Engineer: The target is a Bacillales protein of the 5-bromo-4-chloroindolyl phosphate hydrolysis family. Its site is a mostly helical surface with a short loop.

The target sequence is: DYRYVQSQLHHAHTKIRTILKSFINIRSIKDFRQVNDIYRISRSIHTSIKQRPAMFFKVESFFYSHLDNALNLVDSYTRLARMPRKSQDEKLKLEQTRITLDEIKRTLIAGLKRLNEEDYERLDVEIELNRLEQQRRHNN

The starting nanobody is: QVQLQESGGGLVQAGGSLRLSCVASGRTSSLDIFVWFRQAPGKERKFVAAIRRGETDYAESVKGRFTISRDNAKNTVHLQMNSLKPEDTAVYYCHSIDLSEEEEYWGKGTQVTVSS

Structure prediction before any mutation:
Amino acid sequence: DYRYVQSQLHHAHTKIRTILKSFINIRSIKDFRQVNDIYRISRSIHTSIKQRPAMFFKVESFFYSHLDNALNLVDSYTRLARMPRKSQDEKLKLEQTRITLDEIKRTLIAGLKRLNEEDYERLDVEIELNRLEQQRRHNN
Amino acid sequence: QVQLQESGGGLVQAGGSLRLSCVASGRTSSLDIFVWFRQAPGKERKFVAAIRRGETDYAESVKGRFTISRDNAKNTVHLQMNSLKPEDTAVYYCHSIDLSEEEEYWGKGTQVTVSS
């Protein structure tokens, strides 16, 4: 069990680094914001499970599918977005892909919220939420 | 290693102004983008403004009131905050990404409090 979660953390780490590499394909700051949000949320889920492996079962789908979906869509979107002289059909496809990226972002946020569920329910004290956010802030 | 240090926060009355600074130190040559985020108590950290290669973007809630700028010679990014409102009260964080090293950096934050 512990070894299994560590293996999943390793594979997820590699995928998250690959998302980071997609920033080289980004031409506009608006596209950067979209991809950066997905990257940061994925990092936060990863960090939370690294520190609390017992909570893996709350976000199994992140490791099994959601991160892969995010990685593939980010790669496809950024490559398509930087192509010159897009037809109207290509522009529509790009917009549909952007919408799907927002859906995946919301799915990732839901996962992060499941990890922080106890803290949200107490919501007069910021101990756990602040700790999670500080972890995200100290990941360098 | 890169370190980011914010300054310029404080207490100000509604309608007032503050200017935040974020100084980058260390191996800063590969830093590509700078972003300001803010976090109110009990809420998630939210995007405020970003600057990359002269291009800027802003959250809708701050457009027209906040201006981000960068002084590359001093490795410093500024956030000029005008017409401040109580809802702007938050800890403001500086964020940057080094694509060469595949690392992200965060400052420790500076508190901005806007009293009505």
């Amino acid at each position: 069990d512990y070894r299994y979660v560590q293996s999943q953390l390793h594979h997820a780490h590699t995928k998250i680094r690959t998302i980071l590499k997609s920033f080289i394909n980004i031409r506009s700051i608006k596209d950067f914001r979209q991809v950066n949000d997905i990257y940061r949320i994925s990092r936060s889920i990863h960090t939370s499970i690294k520190q609390r492996p017992a909570m893996f079962f709350k976000v199994e789908s992140f490791f099994y599918s959601h991160l892969d979906n995010a990685l593939n869509l980010v790669d496809s979107y950024t490559r398509l977005a930087r192509m010159p002289r897009k037809s109207q059909d290509e522009k529509l496809k790009l917009e549909q892909t952007r919408i799907t990226l927002d859906e995946i972002k919301r799915t990732l946020i839901a996962g992060l919220k499941r990890l922080n569920e106890e803290d949200y329910e107490r919501l007069d004290v910021e101990i756990e939420l602040n700790r999670l956010e500080q972890q995200r802030r100290h990941n360098n | 290693q890169v370190q980011l240090q914010e300054s310029g926060g404080g207490l100000v009355q509604a309608g007032g102004s503050l200017r935040l600074s974020c100084v980058a130190s260390g191996r800063t040559s590969s830093l590509d983008i700078f972003v300001w985020f803010r976090q109110a108590p009990g809420k998630e950290r939210k995007f405020v403004a970003a600057i990359r290669r002269g291009e800027t973007d802003y959250a809708e809630s701050v457009k027209g009131r906040f201006t981000i700028s960068r002084d590359n010679a001093k490795n410093t990014v500024h956030l000029q905050m005008n017409s401040l409102k109580p809802e702007d009260t938050a800890v403001y964080y500086c964020h940057s990404i080094d694509l060469s090293e595949e690392e992200e950096y965060w400052g420790k934050g500076t508190q901005v409090t806007v009293s009505s």

Analyst: All structures and outcomes here are computed, and none is measured. Numbering runs sequentially along each chain, without an antibody scheme. Each candidate makes replacements in the template, the best binder so far, and is compared with it.

Engineer: Is A50R/E55S, in CDR2, predicted to strengthen or weaken binding?

Analyst: It is predicted to weaken it, so the starting design remains the template. Neither version can be placed reliably on the target, which leaves no contacts to explain the difference.

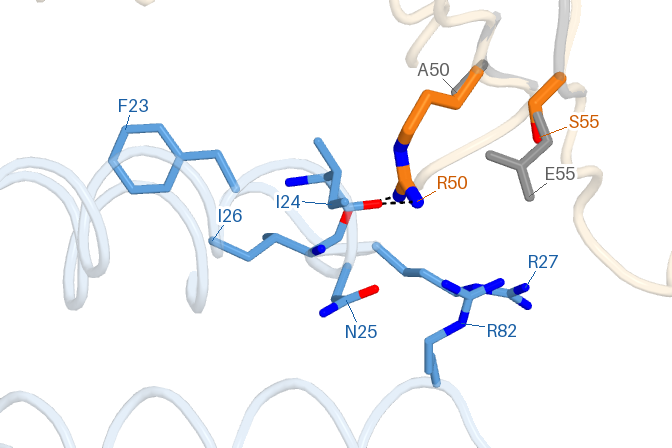
A50R/E55S, with the old binder overlaid on the new pose, shows old side chains in gray, new ones in orange and target residues, including F23, I24 and I26, in blue. Each close-up shows one of several predicted models, with close polar atoms joined by dashes; some don't hold up in repeat predictions, and the text doesn't count them.

Engineer: After L99V, in CDR3, does the nanobody bind more or less avidly?

Analyst: More avidly, by prediction, and V99 enters the template. With leucine there is no dependable pose, whereas valine sits against target F23 and I24. Both side chains are hydrophobic, so the shorter, beta-branched shape may fit this greasy patch better.

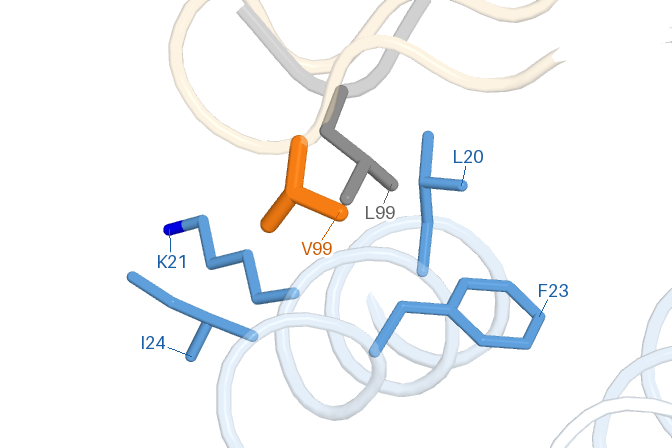
L99V is shown with target L20, K21, F23 and I24.

Engineer: Does I51T/E104P improve affinity?

Analyst: No, predicted affinity drops. In the template, I51 in CDR2 grazes target I29, while E104 in CDR3 lies against target Y39 and forms a salt bridge with target R43. The candidate has no reliable pose. Proline removes the charge and constrains the backbone, a plausible cause, though the threonine may contribute.

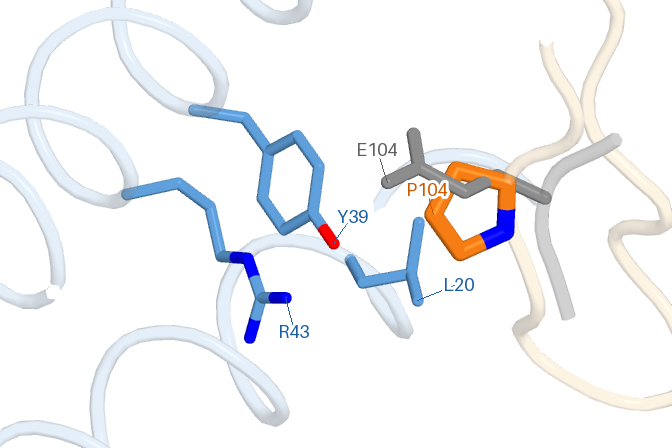
E104P is shown with target L20, Y39 and R43.

Engineer: Should I worry that V99R might wreck binding?

Analyst: Yes, binding is predicted to worsen sharply. Valine's contact with target F23 and I24 gives way to an uncertain placement. A long, charged arginine probably suits that hydrophobic patch poorly, especially with target K21 nearby.

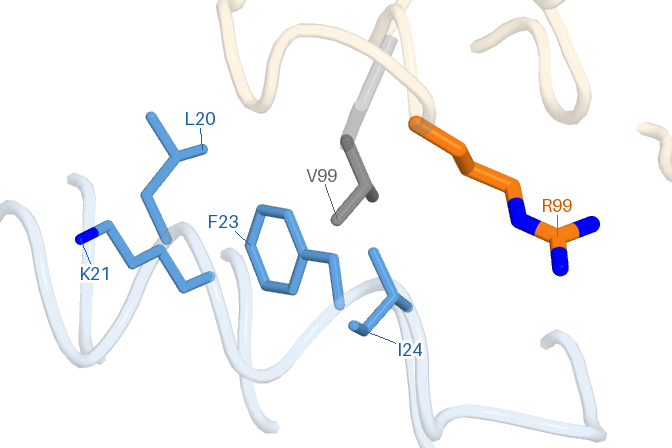
V99R is shown with target L20, K21, F23 and I24.

Engineer: Would E104Q be a step backward?

Analyst: Yes, modelled binding worsens, and the pose becomes unreliable. Glutamine is about the size of glutamate and could in principle still rest on target Y39, but it cannot form the salt bridge with target R43. This single replacement suggests that the negative charge itself matters.

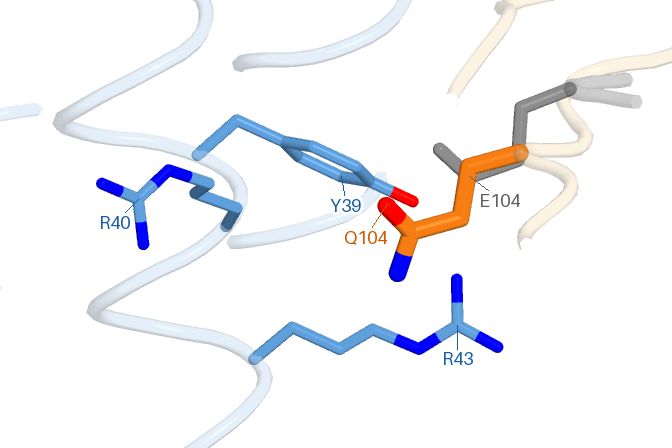
E104Q is shown with target Y39, R40 and R43.

Engineer: Is E55D/D57V expected to strengthen or weaken binding?

Analyst: It is expected to weaken it. Both CDR2 acids of the template touch target I29, and D57 also pairs with target R33. The candidate finds no convincing pose. Aspartate shortens the reach at 55 and valine removes the charge at 57, and either could be responsible.

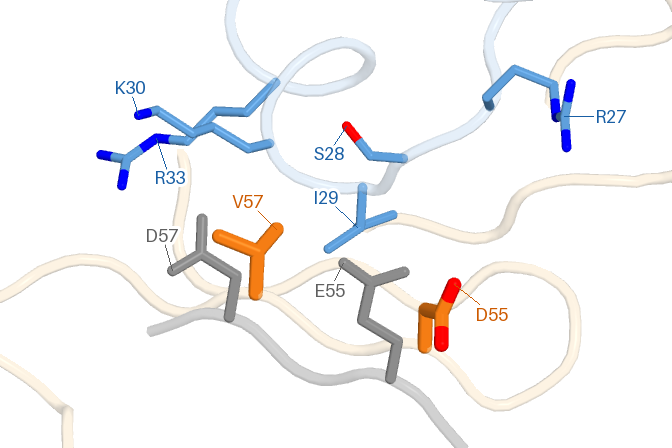
E55D/D57V is shown with target residues including I29, K30 and R33.

Engineer: With V35I/E102K, is binding tighter or looser?

Analyst: Apparently neither: predicted binding is about the same, and the template stays. In CDR1, V35 rests on target F32, whereas isoleucine only brushes target N36. In CDR3, E102 forms salt bridges with target R17 and K21. Lysine trades those for a backbone hydrogen bond to target R17 and packing against target L20 and K21, with its charge close to the like charge of K21. New salt bridges elsewhere, from binder D57 to target K30 and binder E103 to target R17, may compensate.

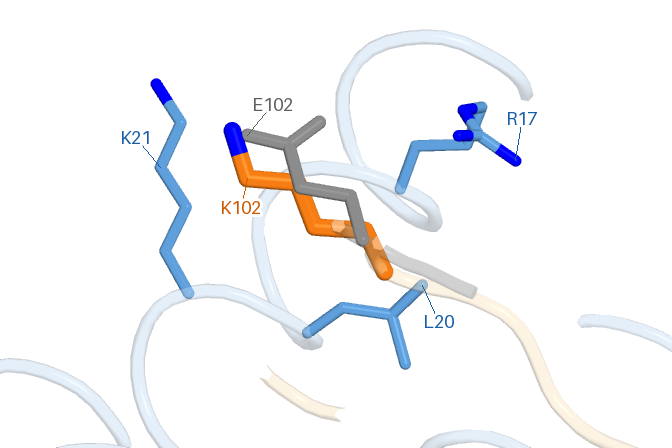
E102K is shown with target R17, L20 and K21.

Engineer: Can you tell me whether V35Y/V99D improves affinity?

Analyst: Computed affinity falls. The template's V35 meets target F32 and its V99 meets target F23 and I24, but the candidate cannot be placed with confidence. Burying aspartate in a hydrophobic patch is probably costly, and tyrosine may crowd position 35. Their effects cannot be separated.

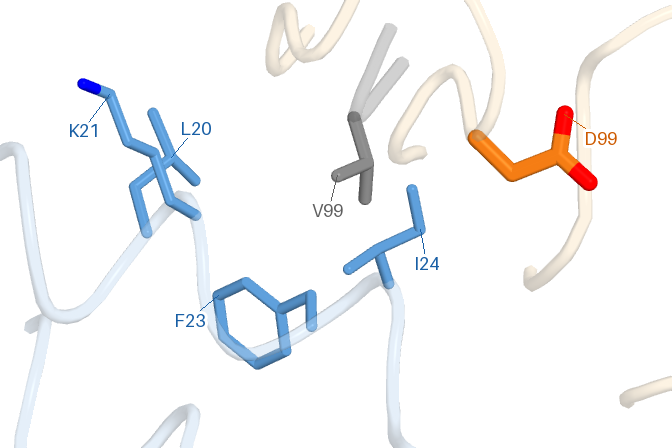
V99D is overlaid on the earlier pose beside target L20, K21, F23 and I24.

Engineer: Is there reason to fear for binding with I33E/S100R?

Analyst: No, it is predicted to improve greatly, and both replacements join the template. In CDR1, I33 contacts target I29 and F32, while glutamate keeps only F32. Position 100 in CDR3 has no consistent contact as either serine or arginine. Elsewhere, binder R52 gains packing against target I26, and binder I97 loses its contact with target F32. The loops may settle differently, but these contacts do not readily explain so large a gain or show which replacement supplies it.

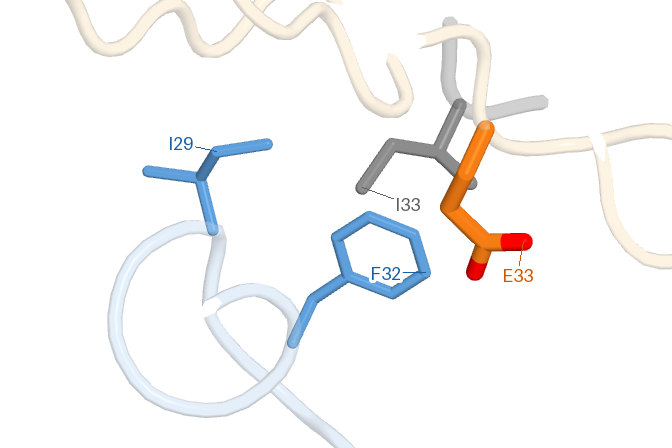
I33E is shown with target I29 and F32.

Engineer: Would E55M/I97L/V99T set the binder back?

Analyst: Yes, predicted binding is far worse, with no trustworthy pose. In the template, E55 lies against target I29 and hydrogen bonds to its backbone, I97 covers target L20 and F23, and V99 covers target F23 and I24. Methionine lacks the carboxylate, leucine moves a branch point, and threonine brings a hydroxyl to a nonpolar contact. Any of these could hurt.

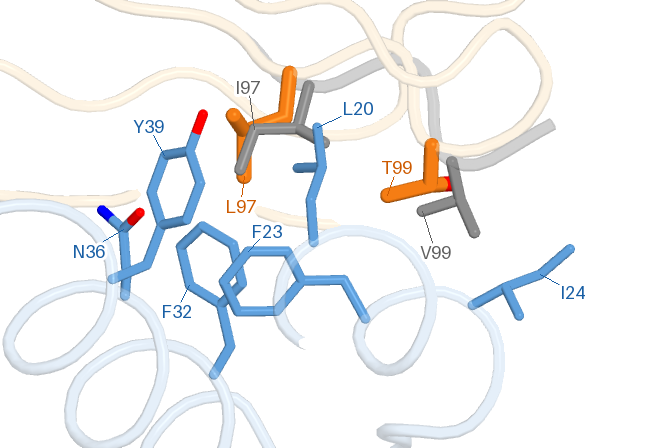
I97L/V99T is shown with target residues including L20, F23 and I24.

Engineer: Does the prediction for E55W/Y58F point to stronger or weaker binding?

Analyst: Much weaker predicted binding. Binder E55 has its hydrogen bond to the target I29 backbone, while Y58, also in CDR2, only skims target R33. The candidate's placement is uncertain. Putting bulky tryptophan at a polar contact seems the likelier cause, though losing the tyrosine hydroxyl is not ruled out.

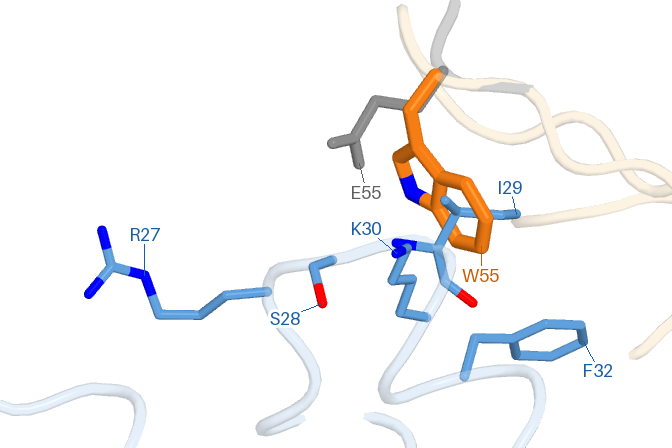
E55W is overlaid on the earlier pose beside target residues including S28, I29 and K30.

Engineer: After E33S/Y58R/E103A, does it bind more or less avidly?

Analyst: More avidly in the model, and all three are carried forward. Their own contacts change little. Binder residue 33 still rests on target F32, and 58 still skims target R33. In CDR3, E103 grazes target R17 and L20, and alanine grazes only L20. However, binder R52 and R53 gain hydrogen bonds to the backbone of target F23 and I26, respectively. A smaller, uncharged residue at 33 might free those arginines to approach, but no replacement is isolated here.

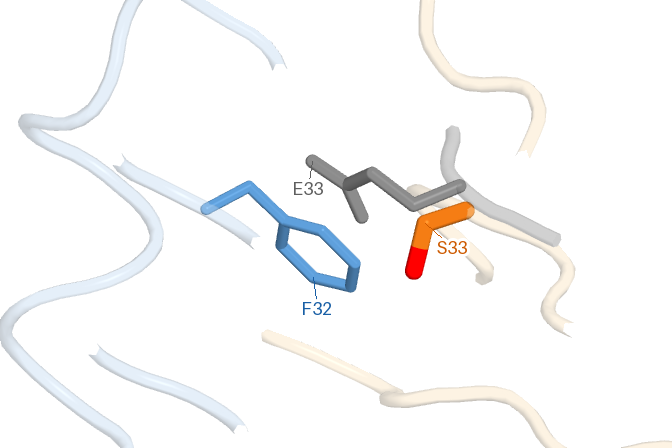
E33S is shown with target F32.

Engineer: Does S30G/E55D/A103K raise affinity?

Analyst: No, expected affinity drops steeply, and no clear pose emerges. In the template, S30 in CDR1 has no lasting contact, E55 bonds to the target I29 backbone, and A103 brushes target L20. Aspartate may be too short for that bond, glycine may loosen CDR1, and lysine adds positive charge near a basic stretch of the target.

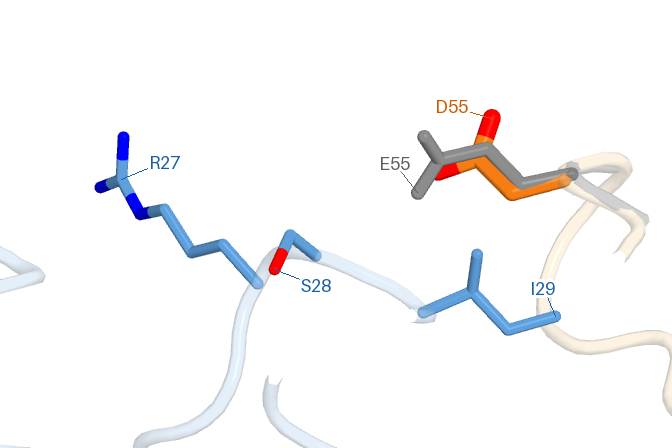
E55D is overlaid on the earlier pose beside target R27, S28 and I29.

Engineer: Should I be concerned about E55A/T56N/V99N?

Analyst: Yes, binding is predicted to be far poorer, with the pose in doubt. Alanine cannot make the hydrogen bond from binder E55 to target I29, and asparagine is a polar substitute for the valine against target F23 and I24. Binder T56, in CDR2, only lightly touches target I29, so it may matter less.

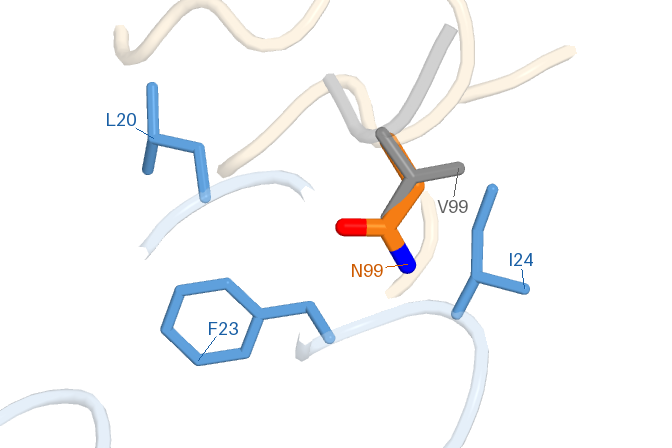
V99N is overlaid on the earlier pose beside target L20, F23 and I24.

Engineer: Would S33T/A103E be a step backward?

Analyst: Yes, a large one in predicted binding. Threonine rests on target F32 as serine does, and glutamate brushes target L20 as alanine does, but binder R53 loses its hydrogen bond to the target I26 backbone. Threonine's extra methyl may nudge CDR2. That is tentative, since glutamate returns at 103 in the same candidate and the contact change is small for such a drop.

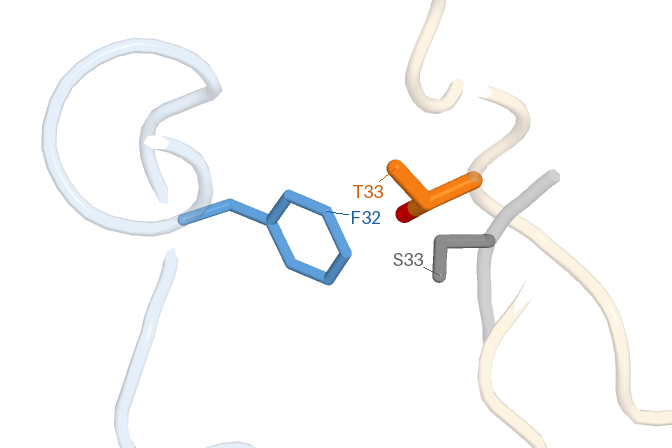
S33T is shown with target F32.

Engineer: Is I51R/D57F/E104Y predicted to strengthen or weaken binding?

Analyst: It is predicted to weaken it greatly, leaving no dependable pose. Binder D57 and E104 pair with target R33 and R43 while resting on target I29 and Y39. Aromatic rings could offer packing but cannot replace salt bridges. Arginine at 51, where isoleucine grazes target I29, also adds positive charge toward a basic surface.

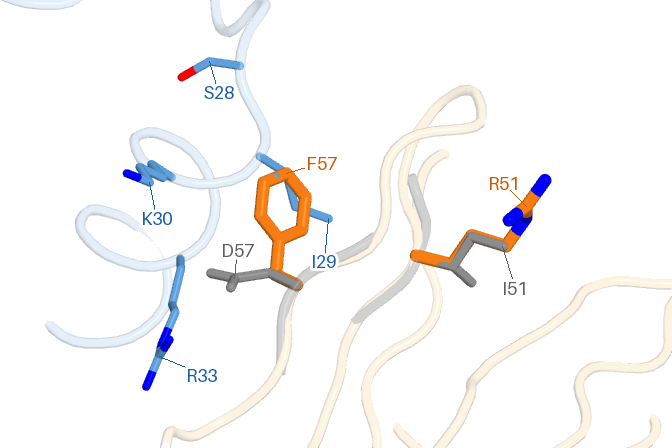
I51R/D57F is overlaid on the earlier pose beside target S28, I29, K30 and R33.

Engineer: Which design is best overall?

Analyst: The one carrying I33S/Y58R/L99V/S100R/E103A relative to the start. It is predicted to bind far better than the starting nanobody, with moderate confidence in the modelled interface.

Its sequence is: QVQLQESGGGLVQAGGSLRLSCVASGRTSSLDSFVWFRQAPGKERKFVAAIRRGETDRAESVKGRFTISRDNAKNTVHLQMNSLKPEDTAVYYCHSIDVREEAEYWGKGTQVTVSS

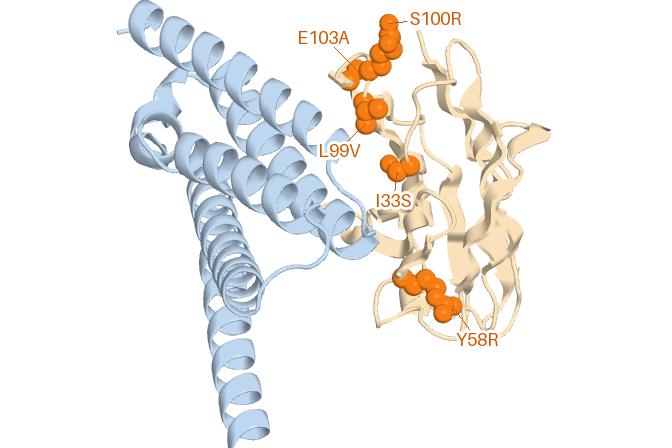
The whole final complex shows the target in pale blue, the binder in pale orange and the side chains that differ from the start as orange spheres.

Engineer: What does this target want from a binder?

Analyst: The predictions favor compact hydrophobic contacts bordered by acids. Binder I97 and V99 cover the patch formed by target L20, F23 and I24, with valine the best residue tried at 99. Binder S33 and V35 meet target F32, and binder A50 meets target I29. Around them, binder D57, E102 and E104 pair with target R33, R17 and R43, respectively. The case for an acid is clearest at 104, while 102 appears more tolerant.

They also favor hydrogen bonds to the backbone in and near the target's loop, from binder R52 to F23 and I26, binder R53 to I26, and binder E55 to I29. Binder H95 bonds to target N36, framework F37 and W106 lie against target R40, and framework F47 lies against target R33, though no candidate varies these four.

The predictions argue against polar or charged residues at binder position 99 and against neutralizing 104. They also discourage replacing E55, removing the acid at 57 or trading serine for threonine at 33, although those changes appear only alongside other replacements.